# A helical minibinder against an SCP2 domain-containing protein

The target is an SCP2 domain-containing protein from Comamonadaceae: MSSHTTHTSLAERFASLAPHVNANACLVHRGRALTADLVIVVGTARFLLRIHQGEVVEVTQRFALFHPCALFVQGTAKAWERLWEKVPPPGWHDLFALHKRGEMVIEGDTRLLFSHLQYLKDVLEMPRHVPADA

The starting design is a minibinder of 73 residues: HFSEEEKEELRRRLEWEIESLEDFMDFIEEQFKKYIRENSEGIEEAKKEYEEAKKEAKERIKEIKEELRELDQ

Computed backbone of the complex, before any changes:
Amino acid sequence: MSSHTTHTSLAERFASLAPHVNANACLVHRGRALTADLVIVVGTARFLLRIHQGEVVEVTQRFALFHPCALFVQGTAKAWERLWEKVPPPGWHDLFALHKRGEMVIEGDTRLLFSHLQYLKDVLEMPRHVPADA
Amino acid sequence: HFSEEEKEELRRRLEWEIESLEDFMDFIEEQFKKYIRENSEGIEEAKKEYEEAKKEAKERIKEIKEELRELDQ
Repeated sequence: MSSHTTHTSLAERFASLAPHVNANACLVHRGRALTADLVIVVGTARFLLRIHQGEVVEVTQRFALFHPCALFVQGTAKAWERLWEKVPPPGWHDLFALHKRGEMVIEGDTRLLFSHLQYLKDVLEMPRHVPADA
Repeated sequence: HFSEEEKEELRRRLEWEIESLEDFMDFIEEQFKKYIRENSEGIEEAKKEYEEAKKEAKERIKEIKEELRELDQ
């Protein structure tokens, strides 16, 4: 079996994040006070995630290596794969549980993270709610 | 009116939120301890930020526990 014909890669799932977030008016409204650049690493793929007033306005792998960012979140491929399951195993269901396991590094503006905690979790967990091959 | 299946799903989500808030409090404690080890300035500001975030997380946990009690009634 070809891996190309069975499912979308983790990086491709993350790269297509923006329309799914932006279509959710309640989510966008909850994040309306957040304008920030985030760097998200999904396995080996590094993404710049740009948020403006709760909308994801850019998701790109093409950005400066030391681009300033408010938060840096780096997870192993296994961490993101588990996190994005419809019913994640206990201990793999949440960014901070993954951090405790050593599967996810979370760095940056802790105050910003708490102020927008549920918004950021919902954004980063969005692929959980999108079929992998749809 | 919620079905028993819908109540169980809501209970699971609320319990997950409590666990997430507890793990978050562990995370910010780790970050605060790291900050005071690595810095000699801004300690009082960092302490205020840590204590405020922890207080807000604890308050949210209390709210969720009340919601869980109401769901079980």

The site has a hydrophobic center (target Phe96, Ile106, Leu113, Phe114 and Leu117) bordered by polar residues, including His93, Asp94, Lys100, Arg111 and Lys121. The binder lays its first helix across this surface, while its second helix meets Phe114. Every mutation is in the binder, and every residue numbered above 73 belongs to the target. All structures and effects on binding described here come from computational prediction, and none has been measured.

## The middle of the first helix

Round 1 introduces Ser20Asn + Asp23Tyr + Gln31Tyr, and predicted affinity decreases. Originally, Ser20 hydrogen-bonds to target Asp94 and Lys121, Asp23 forms a salt bridge with Lys100, and Gln31 grazes Ile106 and Thr110. The mutant cannot be placed reliably, perhaps because its larger side chains crowd the interface, and the starting design stands.

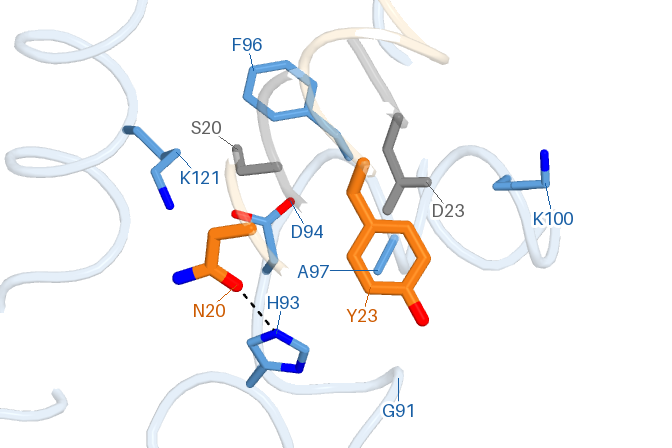
Ser20Asn and Asp23Tyr, with old side chains in gray, new ones in orange, and target residues, including Asp94, Lys100 and Lys121, in blue. Each close-up shows one of several predicted models, with close polar atoms joined by dashes; only those that persist from model to model count as bonds in the text.

In round 2, Phe24Glu + Glu49Leu + Ile64Asn greatly increases predicted affinity and becomes the best design so far. Glu24 keeps the phenylalanine's contacts with target Phe96 and Leu117, gives up Leu113 and Phe114, and hydrogen-bonds to Gln118. Leu49 rests against Arg111 and Phe114, where glutamate only brushed Arg111, and position 64 stays out of the interface. The binder also shifts on the target. A polar tip at 24 and nonpolar surface at 49 plausibly suit this placement, but their contributions cannot be separated.

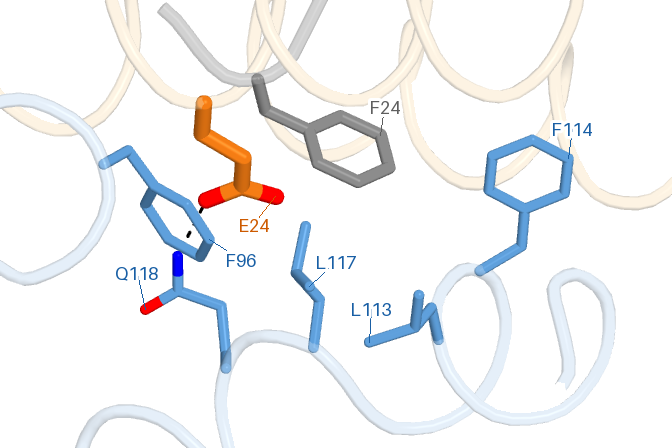
Phe24Glu among target Phe96, Phe114, Leu117 and Gln118.

Ser20Gly + Asp23Ala increases predicted affinity in round 3 and is carried forward. Gly20 loses the serine's hydrogen bond to target Asp94. Ala23 still touches Phe96 and Ala97 and forfeits the Lys100 salt bridge, but it also removes a negative charge beside Asp94. Meanwhile, binder Glu24 gains a salt bridge with Lys121. Less repulsion and less bulk may outweigh the lost bonds.

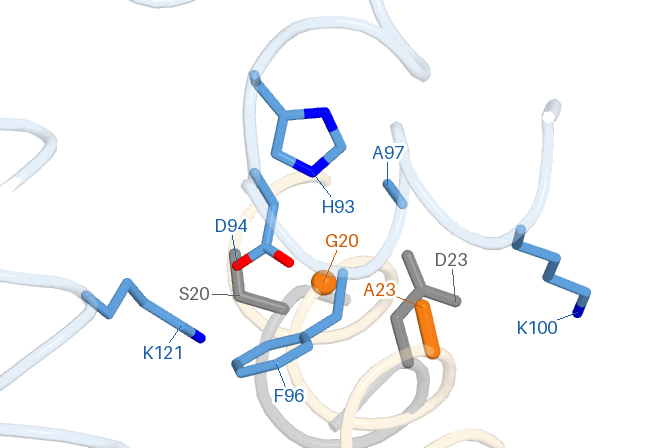
Ser20Gly and Asp23Ala opposite target Asp94, Phe96, Ala97 and Lys100.

With Glu24Pro + Gly42Leu in round 4, predicted affinity falls sharply, and the pair is discarded. Glu24 had paired with target Lys121, and the backbone of Gly42, in the binder's loop, had bonded to Arg111. No dependable complex emerges. Proline probably disrupts the helix, and leucine may restrict the loop.

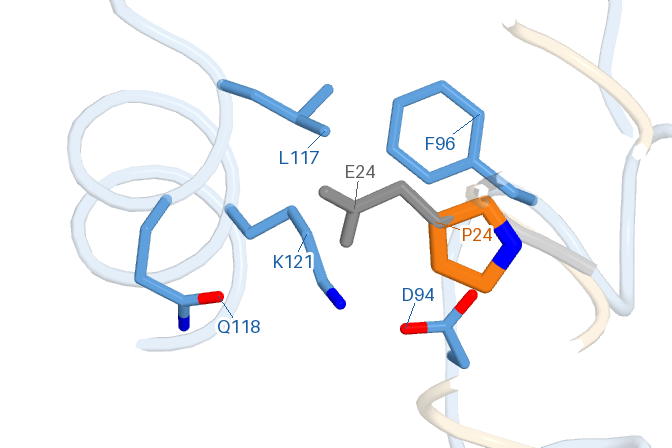
Glu24Pro near target Phe96, Leu117 and Lys121.

## The flanks of the interface

Round 5 tests Arg13Trp + Gln31His + Tyr50Leu, which strongly decreases predicted affinity and is dropped. Position 13 has no lasting contact in either form, and His31 meets target Phe114 as glutamine did. Leu50, however, loses the tyrosine's contact with Phe114, a possible cause of the decline.

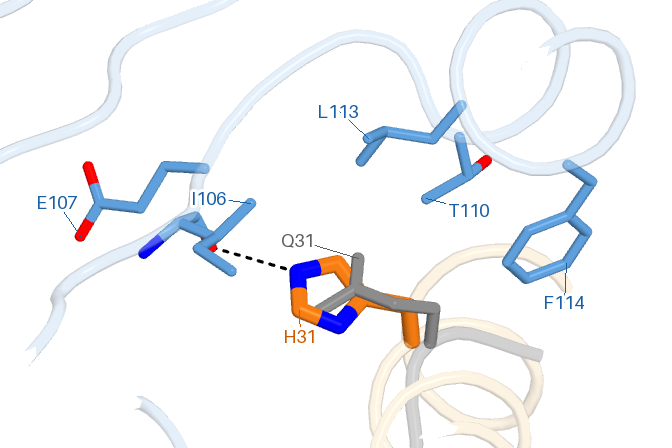
Gln31His beside target Thr110, Leu113 and Phe114.

Glu19Thr + Tyr35Phe + Gly42Gln, in round 6, brings a large decrease in predicted affinity and is not kept. Beforehand, Glu19 lies against target His93, Tyr35 touches Thr110, and both Tyr35 and the Gly42 backbone hydrogen-bond to Arg111. The mutant's placement is uncertain, but losing the tyrosine hydroxyl and the flexible glycine could undo both bonds.

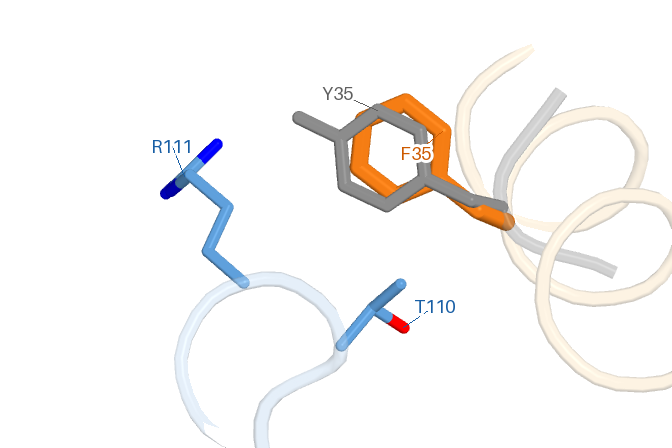
Tyr35Phe with target Thr110 and Arg111.

Round 7 makes the single mutation Trp16Thr, and predicted affinity increases, so it is retained. Tryptophan spreads over target Val87, Pro88, Pro90 and His93, whereas threonine keeps just the contact and backbone hydrogen bond with His93. Farther away, binder Glu45 regains a contact with Arg111 that was lost in round 3. The large ring appears dispensable, although the local contacts do not explain the improvement.

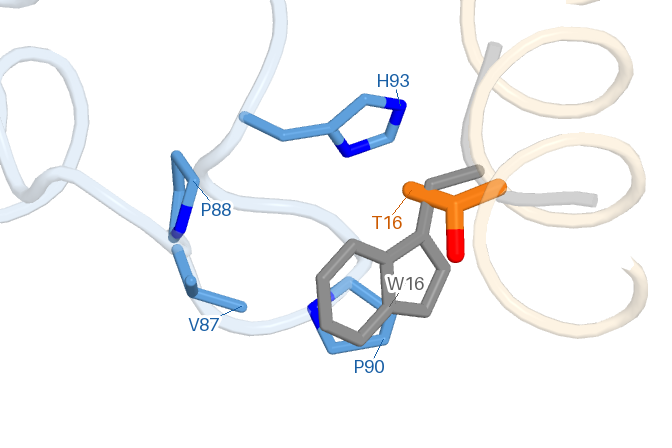
Trp16Thr facing target Val87, Pro88, Pro90 and His93.

In round 8, Asp26Glu + Gln31Ala raises predicted affinity and joins the best design so far. Glu26 preserves the salt bridge with target Lys100, and Ala31 the contact with Phe114. Elsewhere, binder Tyr35 recovers its hydrogen bond to Arg111 and Ala46 comes against the same residue, while Glu30 loses its bond to His99. A smaller residue at 31 may let this end settle closer, though neither mutation is tested alone.

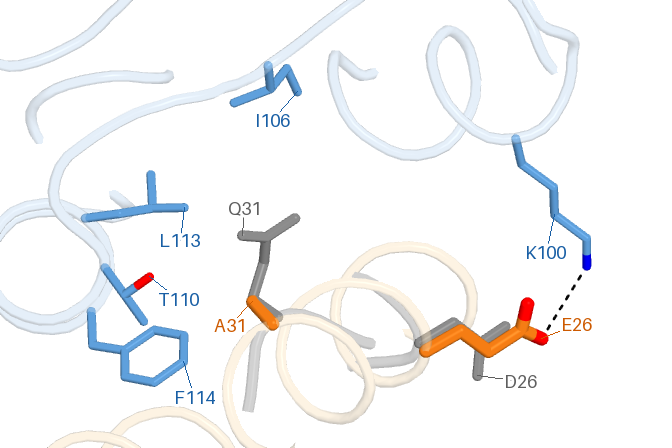
Asp26Glu and Gln31Ala with target Lys100, Thr110 and Phe114.

## The hydrophobic center and target Arg111

Phe27Met + Ala53Met lowers predicted affinity steeply in round 9 and is rejected. Phe27 had nestled among target Phe96, His99, Ile106 and Leu113, while Ala53 only skirted Phe114 and Leu117. The mutant has no convincing bound arrangement. Flexible methionine may replace the flat ring poorly, or find too little room at 53.

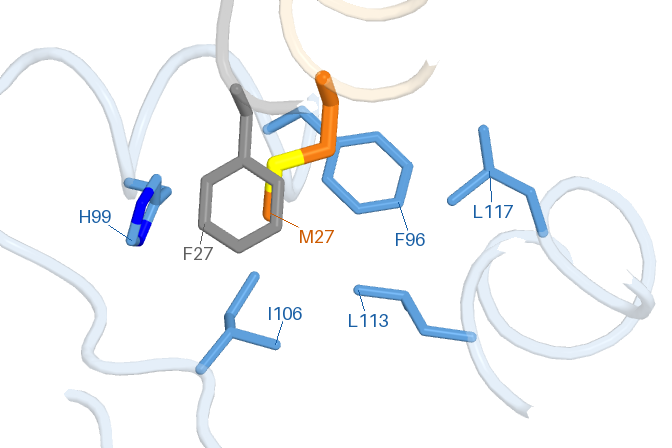
Phe27Met amid target Phe96, His99, Ile106 and Leu113.

Round 10, Ile28Tyr + Ala46Arg, greatly decreases predicted affinity and is set aside. Ile28 had leaned on target Phe114 and Leu117, and Ala46 on Arg111. The new contacts cannot be assigned with confidence, but tyrosine may be too bulky, and arginine would bring a positive charge beside Arg111.

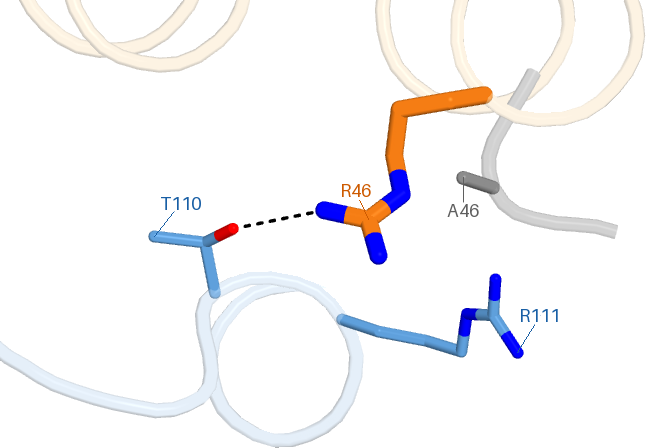
Ala46Arg next to target Thr110 and Arg111.

After Ala31Gly + Tyr35Leu in round 11, predicted affinity is far lower, so neither is adopted. Gly31 retains only a glancing contact with target Phe114. Leu35 still reaches Thr110 but loses both packing and hydrogen bonding with Arg111, and binder Glu45 no longer rests on that arginine. These losses, along with glycine's tendency to loosen helices, could explain the result.

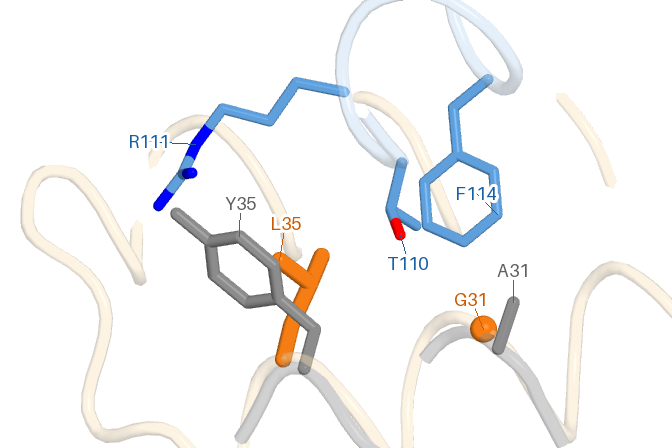
Ala31Gly and Tyr35Leu alongside target Thr110, Arg111 and Phe114.

Round 12 combines Ala23Met + Glu45Trp; predicted affinity drops sharply, and the design stays as it was. Met23 adds target Lys100 to alanine's contacts with Phe96 and Ala97. Trp45 remains against Arg111 but cannot reproduce glutamate's salt bridge. The lost charge pair may matter more than the added surface, or methionine may fit awkwardly.

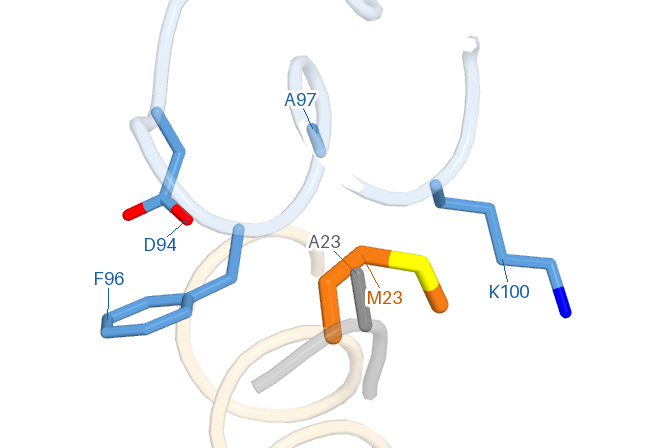
Ala23Met near target Phe96, Ala97 and Lys100.

In round 13, Glu17Asp + Phe32Pro + Tyr50Trp causes a large fall in predicted affinity and is discarded. Position 17 stays at the fringe of target His93, and Trp50 keeps the contact with Phe114, but Pro32 loses its own. Binder Ile28, Ala31 and Tyr35 also shed contacts, which suggests that proline distorts this stretch of helix.

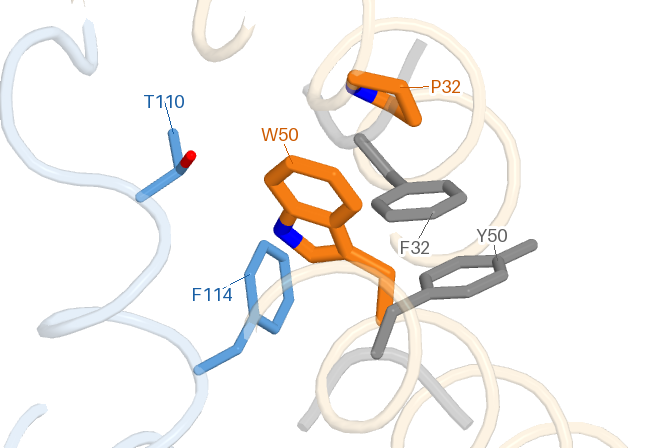
Phe32Pro and Tyr50Trp around target Thr110 and Phe114.

Glu24Leu + Phe27Trp + Tyr35Phe decreases predicted affinity in round 14 and is not carried forward. Trp27 extends to target Thr110 and Phe114 and hydrogen-bonds to the Ile106 backbone. However, Leu24 lacks the Lys121 salt bridge, Phe35 disengages from the target, and binder Ala31 and Phe32 leave Phe114. Gains around the larger ring apparently fail to cover these losses.

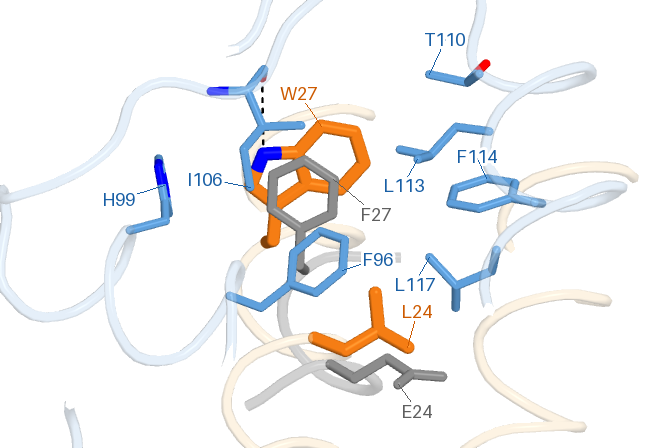
Glu24Leu and Phe27Trp with target Phe96, Ile106, Phe114 and Leu117.

Round 15 isolates Phe27Gln, which greatly decreases predicted affinity and is rejected. The binder adopts a different placement, with Gln27 out of the hollow that phenylalanine filled and only skimming target Phe114 and Ser115. A polar amide is probably a poor match for that largely nonpolar hollow.

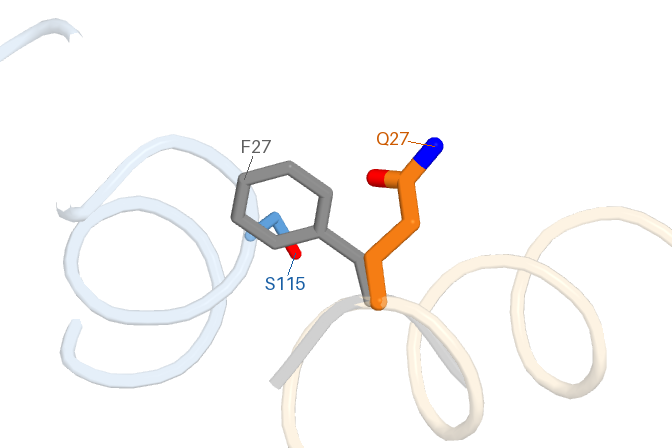
Phe27Gln near target Ser115, with the old binder superimposed on the new placement.

## Along the contact face of the first helix

Phe32Tyr leaves predicted affinity essentially unchanged in round 16, so phenylalanine stays. Both rings lie against target Phe114, and the added hydroxyl seems to contribute little.

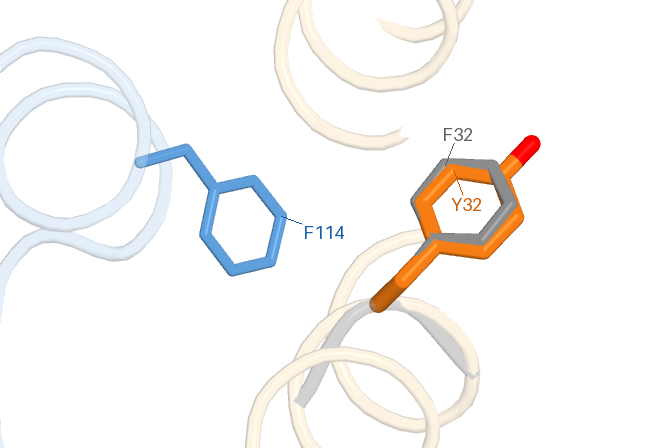
Phe32Tyr beside target Phe114.

With Glu26Met in round 17, predicted affinity holds about level, and glutamate is kept. Methionine trades the salt bridge with target Lys100 for packing against it. Lysine offers a hydrocarbon stem as well as a charged tip, which may explain why either partner serves.

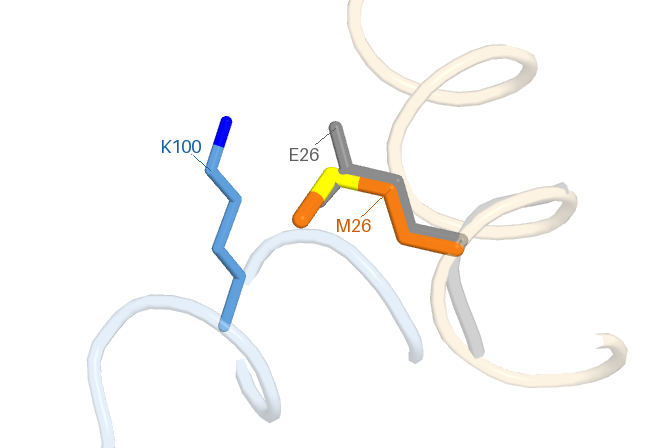
Glu26Met opposite target Lys100.

Round 18 introduces Arg12Tyr + Phe27Pro, and predicted affinity decreases steeply, so both are dropped. Arg12 had only grazed target Val87, whereas Phe27 had filled the hollow between Phe96 and Ile106. No reliable complex results. Proline is the likelier cause, since it removes the ring and interrupts helical hydrogen bonding.

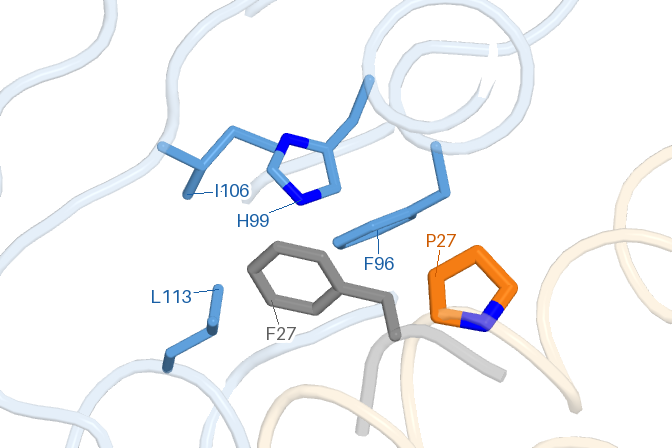
Phe27Pro with target Phe96, His99, Ile106 and Leu113.

## The interface as a whole

The best design overall carries Trp16Thr + Ser20Gly + Asp23Ala + Phe24Glu + Asp26Glu + Gln31Ala + Glu49Leu + Ile64Asn. Its interface is modelled with confidence, and its predicted affinity is far above that of the start.

Its sequence is: HFSEEEKEELRRRLETEIEGLEAEMEFIEEAFKKYIRENSEGIEEAKKLYEEAKKEAKERIKENKEELRELDQ

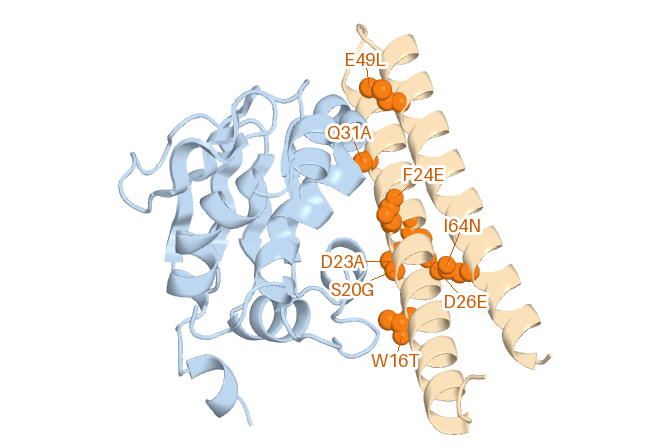
The final complex, with the target in pale blue, the binder in pale orange, and side chains that differ from the start as orange spheres.

The predictions favor a binder that places Phe27 among target Phe96, His99, Ile106 and Leu113, and surrounds Phe114 with nonpolar or aromatic side chains at 28, 31, 32, 49 and 50. At the polar border, they favor Glu24 opposite Lys121, and Tyr35 and Glu45 opposite Arg111. Small residues are preferred at 16, 20, 23 and 31, while 26 accepts glutamate or methionine, and 32 phenylalanine or tyrosine.

They disfavor replacing Phe27, putting proline in the first helix, removing the polar partners of Arg111, and placing an acid at 23 or a base at 46. The evidence is most direct at 16, 26, 27 and 32, where single mutations are tested; the other preferences are inferred from combined mutations and modelled contacts.